Redesigning a minibinder against a DUF551 domain-containing protein

The starting design is a 64-residue minibinder that lays its third helix against a DUF551 domain-containing protein, on a mostly helical patch of acidic and aromatic residues.

Target sequence: MTPEQKIKHAIIIRAAEWEEKQPPLVTDENIDELYDELVLADEHWDALYELREGQVETNIPCECSRHYESKSVAAKMPDDSWVGWTYWFGGGKYGEPDAIDWMDETYDLECKEEEKMVIVREFTRTIETT

Starting design: GYSNAEIEAMLRVALVDARQGRKPDWILLKALVDESGSPMLRALYYKARRAAYLQRKAELEARQ

Predicted structure:
Amino acid sequence: MTPEQKIKHAIIIRAAEWEEKQPPLVTDENIDELYDELVLADEHWDALYELREGQVETNIPCECSRHYESKSVAAKMPDDSWVGWTYWFGGGKYGEPDAIDWMDETYDLECKEEEKMVIVREFTRTIETT
Amino acid sequence: GYSNAEIEAMLRVALVDARQGRKPDWILLKALVDESGSPMLRALYYKARRAAYLQRKAELEARQ
Repeated sequence: MTPEQKIKHAIIIRAAEWEEKQPPLVTDENIDELYDELVLADEHWDALYELREGQVETNIPCECSRHYESKSVAAKMPDDSWVGWTYWFGGGKYGEPDAIDWMDETYDLECKEEEKMVIVREFTRTIETT
Repeated sequence: GYSNAEIEAMLRVALVDARQGRKPDWILLKALVDESGSPMLRALYYKARRAAYLQRKAELEARQ
């Protein structure tokens, strides 16, 4: 699957979850047709809109715009791989940039996870009694 | 057919309905907006869709 097809797969699964339904069995051969059917039935929107914001922010450089804010985001796909893209937001009087074709600008990511011990400090002022 | 002014009025009603958790006829509205070719009507359509998403998300979170 391409990064875009992995996104379509995630949307199909999540749309079924929004509607409390069993998702269909997705294959490389049927993914685009299943997604197009979901879109034609207008059942994709909430899942697509939720996914567009991503699950985590990344440090991968992304484009700037005069009209929109942007950040690089990623989400874990149904095959446990990671896909990244640019999340465009803001816009003021132009409104949210929902029309930007973000799905065909997606890319595969490698994710390395590491646990670290950190010192956490909380400070309070000393209360003097008189 | 519908004029652009009529489509705009329909979209503004849809925006109010979406914010109140009522479901607009999205398929009809999308078809009218696409046929119009108006960037302004397209922007208003997507504003209404975002409002509907935010309302549904808030309702889902309130159940949890």

Along that helix, binder Tyr46, Arg49, Arg50, Tyr53, Arg56 and Leu60 meet the target, while Trp26 and Ile27 from helix 2 rest against target Asp42. All structures and binding effects here are model predictions, and experiments might show otherwise. Each step alters the parent, meaning the best design so far, and is compared with it.

Step 1. Binder Arg42 grazes target Ala99, and binder Tyr53 lies against target Trp18, Asp46, Tyr49 and Glu50. What does R42Y/Y53K do? Prediction: binding is weaker, and the parent stays. The variant cannot be placed reliably on the target. Losing the broad ring contact at 53 is a plausible cause, though the two changes are not separated.

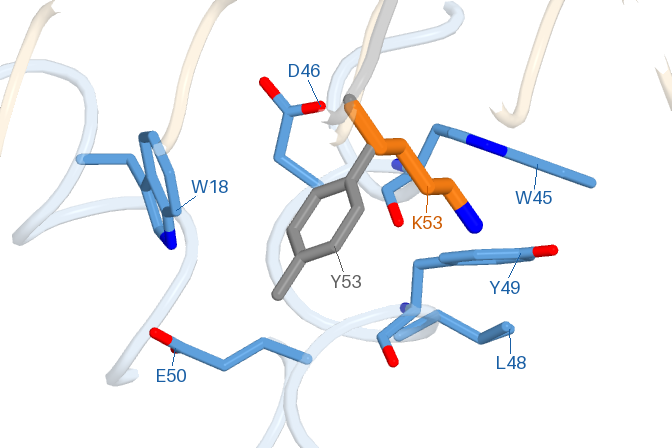
Y53K overlaid on the parent's pose, with the old side chain gray, the new one orange and target residues, including Trp18, Asp46, Tyr49 and Glu50, blue. In every panel, a dashed line is a polar contact in that particular model; the text follows the consensus of the predictions, so the two can differ.

Step 2. Binder Arg56 leans on target Trp18 and forms salt bridges with target Glu19 and Asp46. How does R56L fare? Prediction: binding weakens, and the change is dropped. No dependable pose emerges, but leucine cannot pair with either acid, which probably matters.

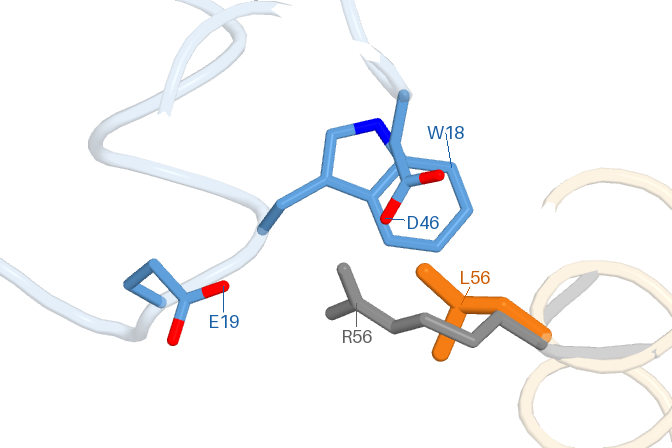
R56L overlaid on the parent's pose, beside target Trp18, Glu19 and Asp46.

Step 3. Binder Arg49 pairs with target Asp42 and rests on target Trp45, while binder Arg42 skims target Ala99. What follows from R42F/R49Y? Prediction: binding is weaker, so the parent stands. The variant's placement is uncertain. Removing two positive charges near an acidic surface, one of them in a salt bridge, may be the cost.

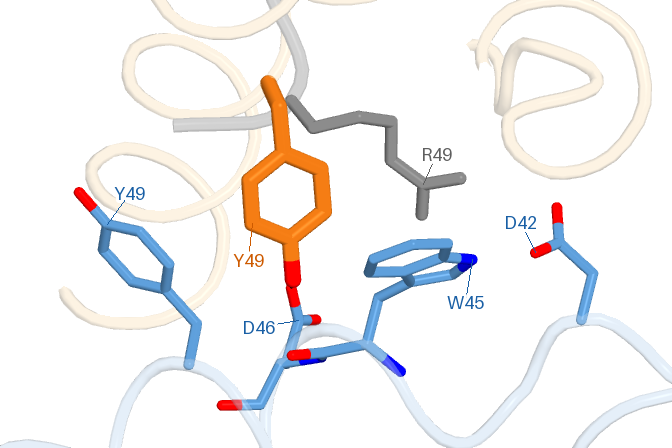
R49Y with target Asp42, Trp45, Asp46 and Tyr49.

Step 4. Binder Tyr53 and Leu60 both touch target Trp18, and the tyrosine also meets target Asp46, Tyr49 and Glu50. What about Y53M/L60Y? Prediction: the pair weakens binding and is set aside. Its contacts are unresolved. Methionine may replace a flat ring poorly, or tyrosine may be too bulky at 60.

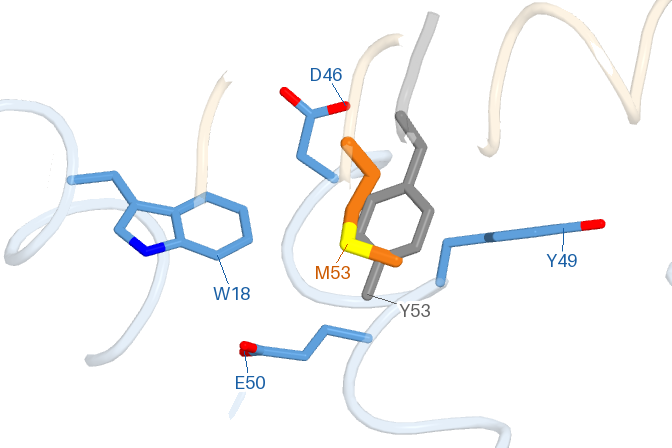
Y53M with target Trp18, Asp46, Tyr49 and Glu50.

Step 5. Binder Arg50 hydrogen-bonds to target Tyr49, touches that ring and target Glu96, and sits near target Arg52. What does R50V bring? Prediction: binding is much stronger, and this becomes the parent. Val50 still contacts target Tyr49. Elsewhere, binder Lys57 gains a salt bridge to target Glu50, and binder Tyr46 leaves target Trp45. A compact, neutral side chain likely relieves repulsion from target Arg52 while keeping contact with the ring.

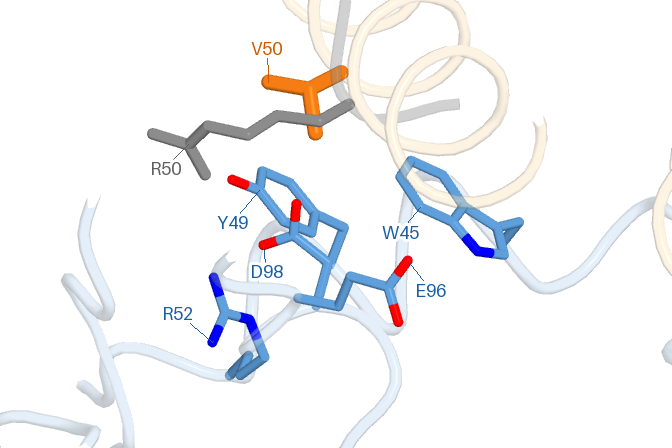
R50V with target Tyr49, Arg52 and Glu96.

Step 6. Binder Arg42 now forms a salt bridge with target Glu96, while binder Gly1, in the terminal loop, has no lasting contact. How does G1S/R42I compare? Prediction: binding strengthens, and both changes carry forward. Neither new residue holds a target contact, but binder Tyr46 gains packing against target Glu96 and Asp98. Removing the arginine may let that ring settle, although neither change is tested alone.

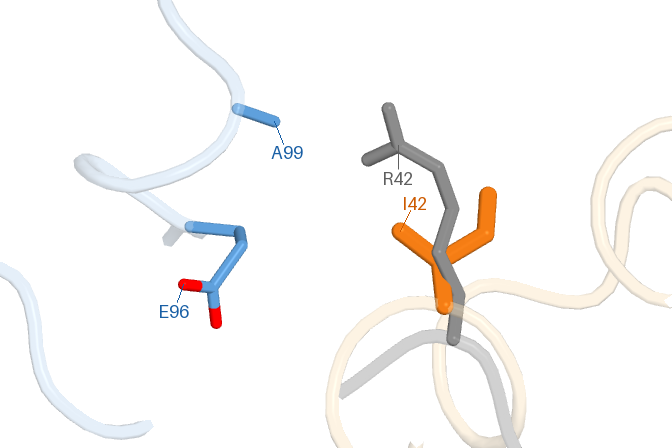
R42I with target Glu96 and Ala99.

Step 7. Binder Lys23, in a loop, brushes target Ala41 and Asp42, and binder Tyr53 still spans target Trp18, Asp46, Tyr49 and Glu50. What happens with K23N/Y53I? Prediction: binding is much weaker, and neither change is kept. There is no trustworthy pose. Branched isoleucine probably cannot cover the surface that tyrosine does, though the loop change may contribute.

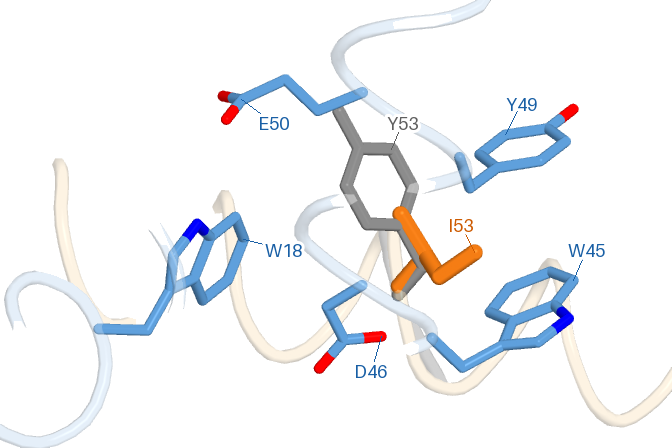
Y53I overlaid on the parent's pose, among target Trp18, Asp46, Tyr49 and Glu50.

Step 8. Binder Arg56 now hydrogen-bonds to the backbone of target Trp18, besides touching that residue and bridging target Glu19 and Asp46. Binder Lys23 just reaches target Ala41 and Asp42. What does K23H/R56W do? Prediction: binding weakens sharply, leaving the parent in place. The variant finds no reliable placement. A bulky, neutral indole seems ill suited to a spot between two acids, but the histidine's share is unknown.

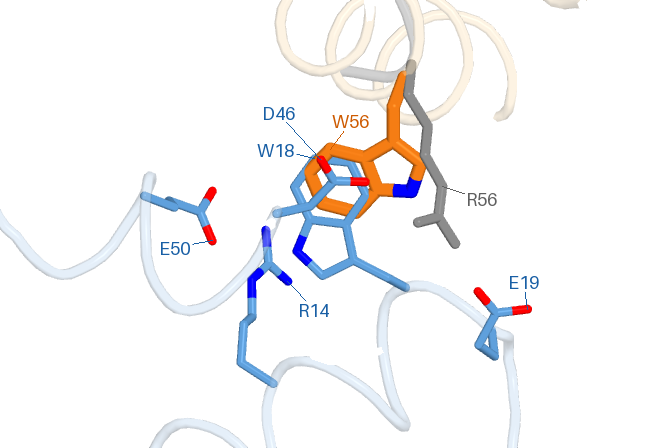
R56W overlaid on the parent's pose, near target Trp18, Glu19 and Asp46.

Step 9. Binder Tyr46 lies on target Glu96, Asp98 and Ala99, and binder Arg49 engages target Asp42 and Trp45. Where does Y46Q/R49M lead? Prediction: to much weaker binding, so the pair is discarded. The new contacts cannot be assigned. An aromatic ring and a charge go together, and either loss could be responsible.

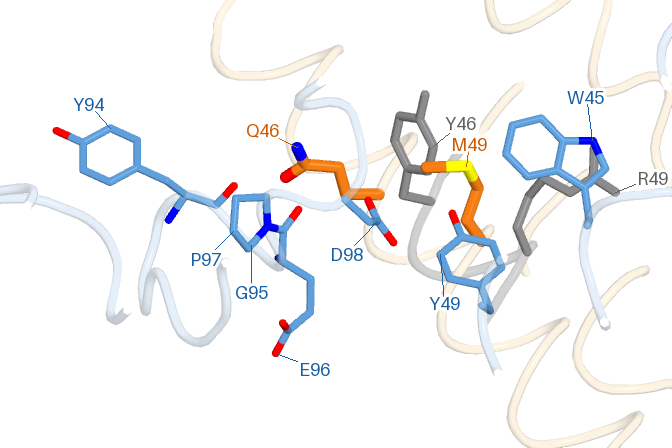
Y46Q/R49M with target Trp45, Tyr49, Glu96 and Asp98.

Step 10. Binder Arg49 bridges to target Asp42 and touches target Trp45, while binder Leu60 meets target Trp18. What comes of R49K/L60F? Prediction: binding is about the same, and the parent is retained. Lys49 keeps both contacts, and Phe60 reaches target Glu17 as well as Trp18. The binder loses Ile27's contact with target Asp42, Arg56's backbone hydrogen bond and Lys57's salt bridge. Lysine appears to supply the needed charge, though gains and losses may cancel.

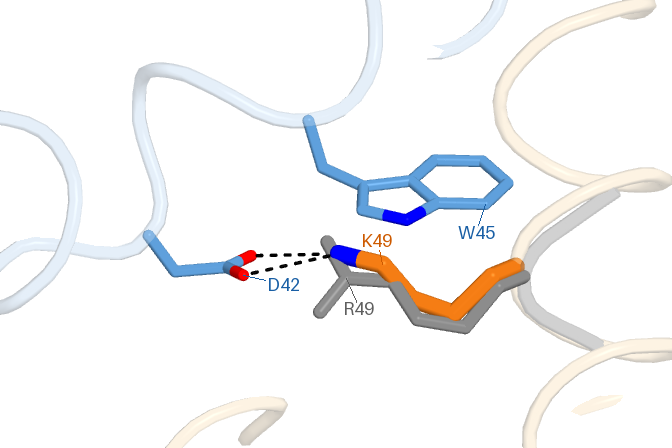
R49K with target Asp42 and Trp45.

Step 11. What if binder Arg49, the partner of target Asp42 and Trp45, changes alone, as R49N? Prediction: binding is far weaker, so arginine stays. No pose is dependable. Given how lysine fares, the likely trouble is that asparagine lacks both the charge for the acid and the length to lie along the tryptophan.

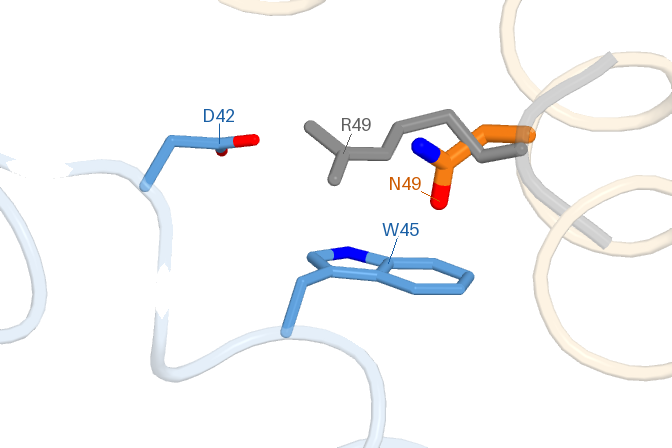
R49N overlaid on the parent's pose, beside target Asp42 and Trp45.

Step 12. Binder Val50 sits against target Tyr49. How does V50Y fare? Prediction: binding becomes much weaker, and valine remains. Tyr50 touches target Tyr49 and Glu96, but the binder shifts. Its Ile27 leaves target Asp42, and its Tyr46 leaves target Glu96 and Ala99. The large ring seems to push the binder out of its seat.

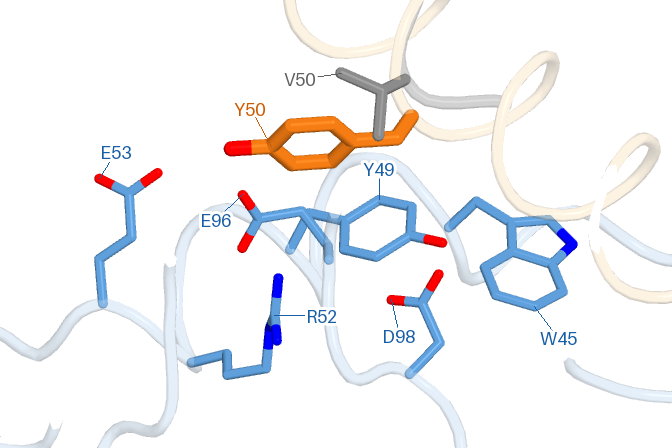
V50Y with target Tyr49, Arg52 and Glu96.

Step 13. Binder Lys23 grazes target Ala41 and Asp42, and binder Arg56 holds target Trp18, Glu19 and Asp46. What is the effect of K23N/R56K? Prediction: much weaker binding, and both changes are dropped. Lys56 keeps the packing and both salt bridges but lacks the hydrogen bond to the target Trp18 backbone. Asn23 makes no lasting contact, and binder Lys57 loses its salt bridge. Arginine's forked tip may fit better, but step 10 loses the same two bonds at no net cost, so Asn23 may share the blame.

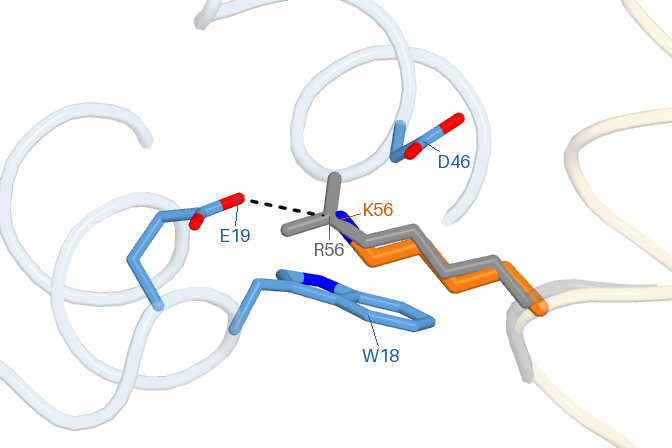
R56K with target Trp18, Glu19 and Asp46.

Step 14. With binder Lys23 again beside target Ala41 and Asp42, and binder Arg56 on target Trp18, Glu19 and Asp46, what does K23F/R56M do? Prediction: it weakens binding greatly, and the parent holds. The pose is uncertain. Methionine is long but uncharged, so lost salt bridges are a likely cause, perhaps alongside the loop change.

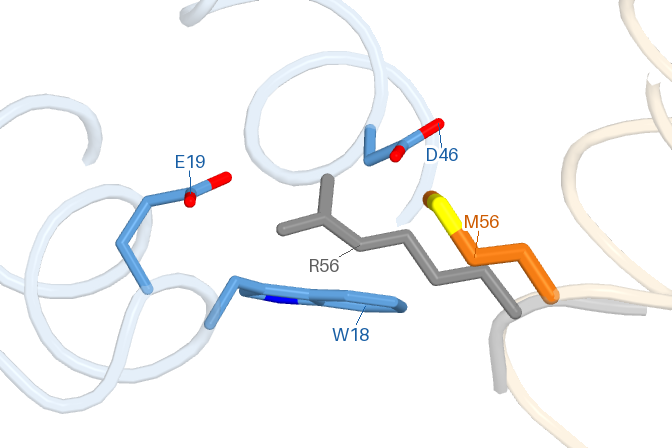
R56M overlaid on the parent's pose, beside target Trp18, Glu19 and Asp46.

Step 15. Binder Tyr53 covers target Trp18, Asp46, Tyr49 and Glu50, while binder Lys23 skims target Ala41 and Asp42. What about K23I/Y53F? Prediction: binding is weaker, and the pair is not kept. Phe53 meets the same residues, while Ile23 has no stable contact. The contacts do not clearly explain this result, which could reflect the missing hydroxyl or the missing loop charge.

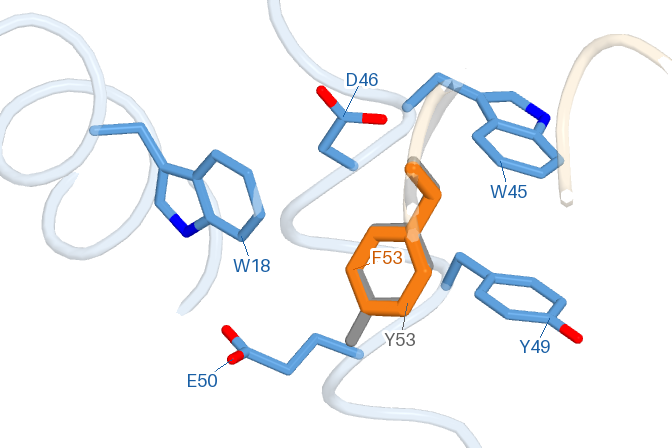
Y53F with target Trp18, Asp46, Tyr49 and Glu50.

Step 16. Binder Trp26 in helix 2 rests on target Asp42, and binder Leu60 on target Trp18. How does W26F/L60M compare? Prediction: binding is stronger, and both changes are adopted. Phe26 only brushes target Asp42, Met60 stays on target Trp18, and binder Lys57 loses its bridge to target Glu50. These contacts offer no clear reason. Flexible methionine may fit the indole better, or the smaller ring may leave room around the acid.

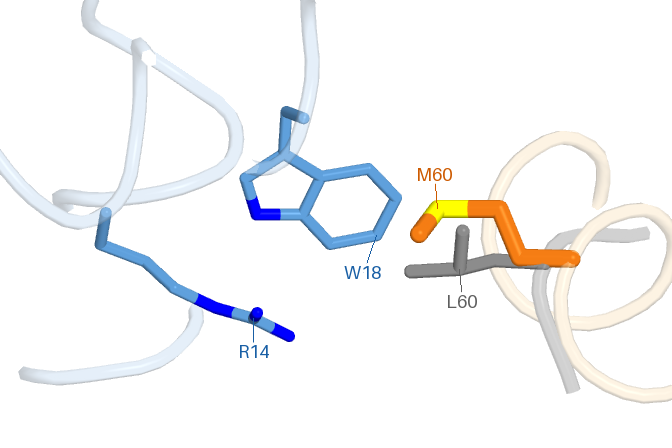
L60M with target Arg14 and Trp18.

The best design is the one from step 16. It carries G1S/W26F/R42I/R50V/L60M, and its predicted binding is much stronger than that of the start, with a confidently modelled interface.

Final design: SYSNAEIEAMLRVALVDARQGRKPDFILLKALVDESGSPMLIALYYKARVAAYLQRKAEMEARQ

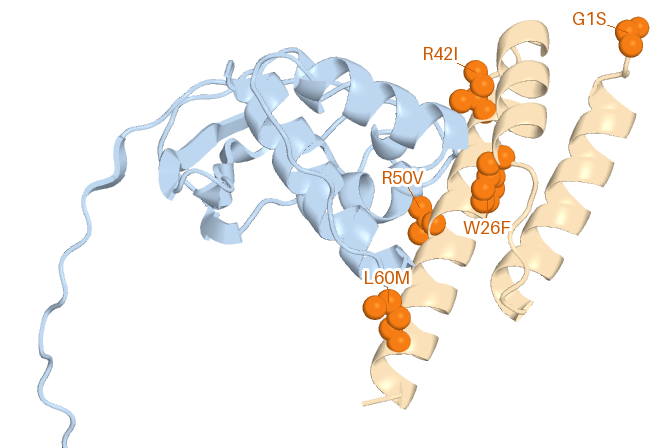
The final complex, with the target pale blue, the binder pale orange and side chains that differ from the start as orange spheres.

The predictions favor a helix that offers positive charges to the target's acids and close packing to its aromatic rings. Binder position 49 favors a long cation, arginine or apparently lysine, for target Asp42 and Trp45. Position 56 favors arginine for target Trp18, Glu19 and Asp46. Tyrosine is favored at 53, across target Trp18, Asp46, Tyr49 and Glu50, and at 46, against target Trp45, Glu96, Asp98 and Ala99, although neither is ever changed alone. Position 50 favors a small, nonpolar side chain against target Tyr49.

Around this core, the final model has binder Lys57 and Met60 on target Trp18, binder Arg63 paired with target Glu20, and binder Lys23 and Ile27 on target Asp42, the lysine forming a salt bridge. The predictions argue against removing the charge at 49 or 56, giving up the ring at 53, or placing a positive charge or a bulky ring at 50, next to target Arg52.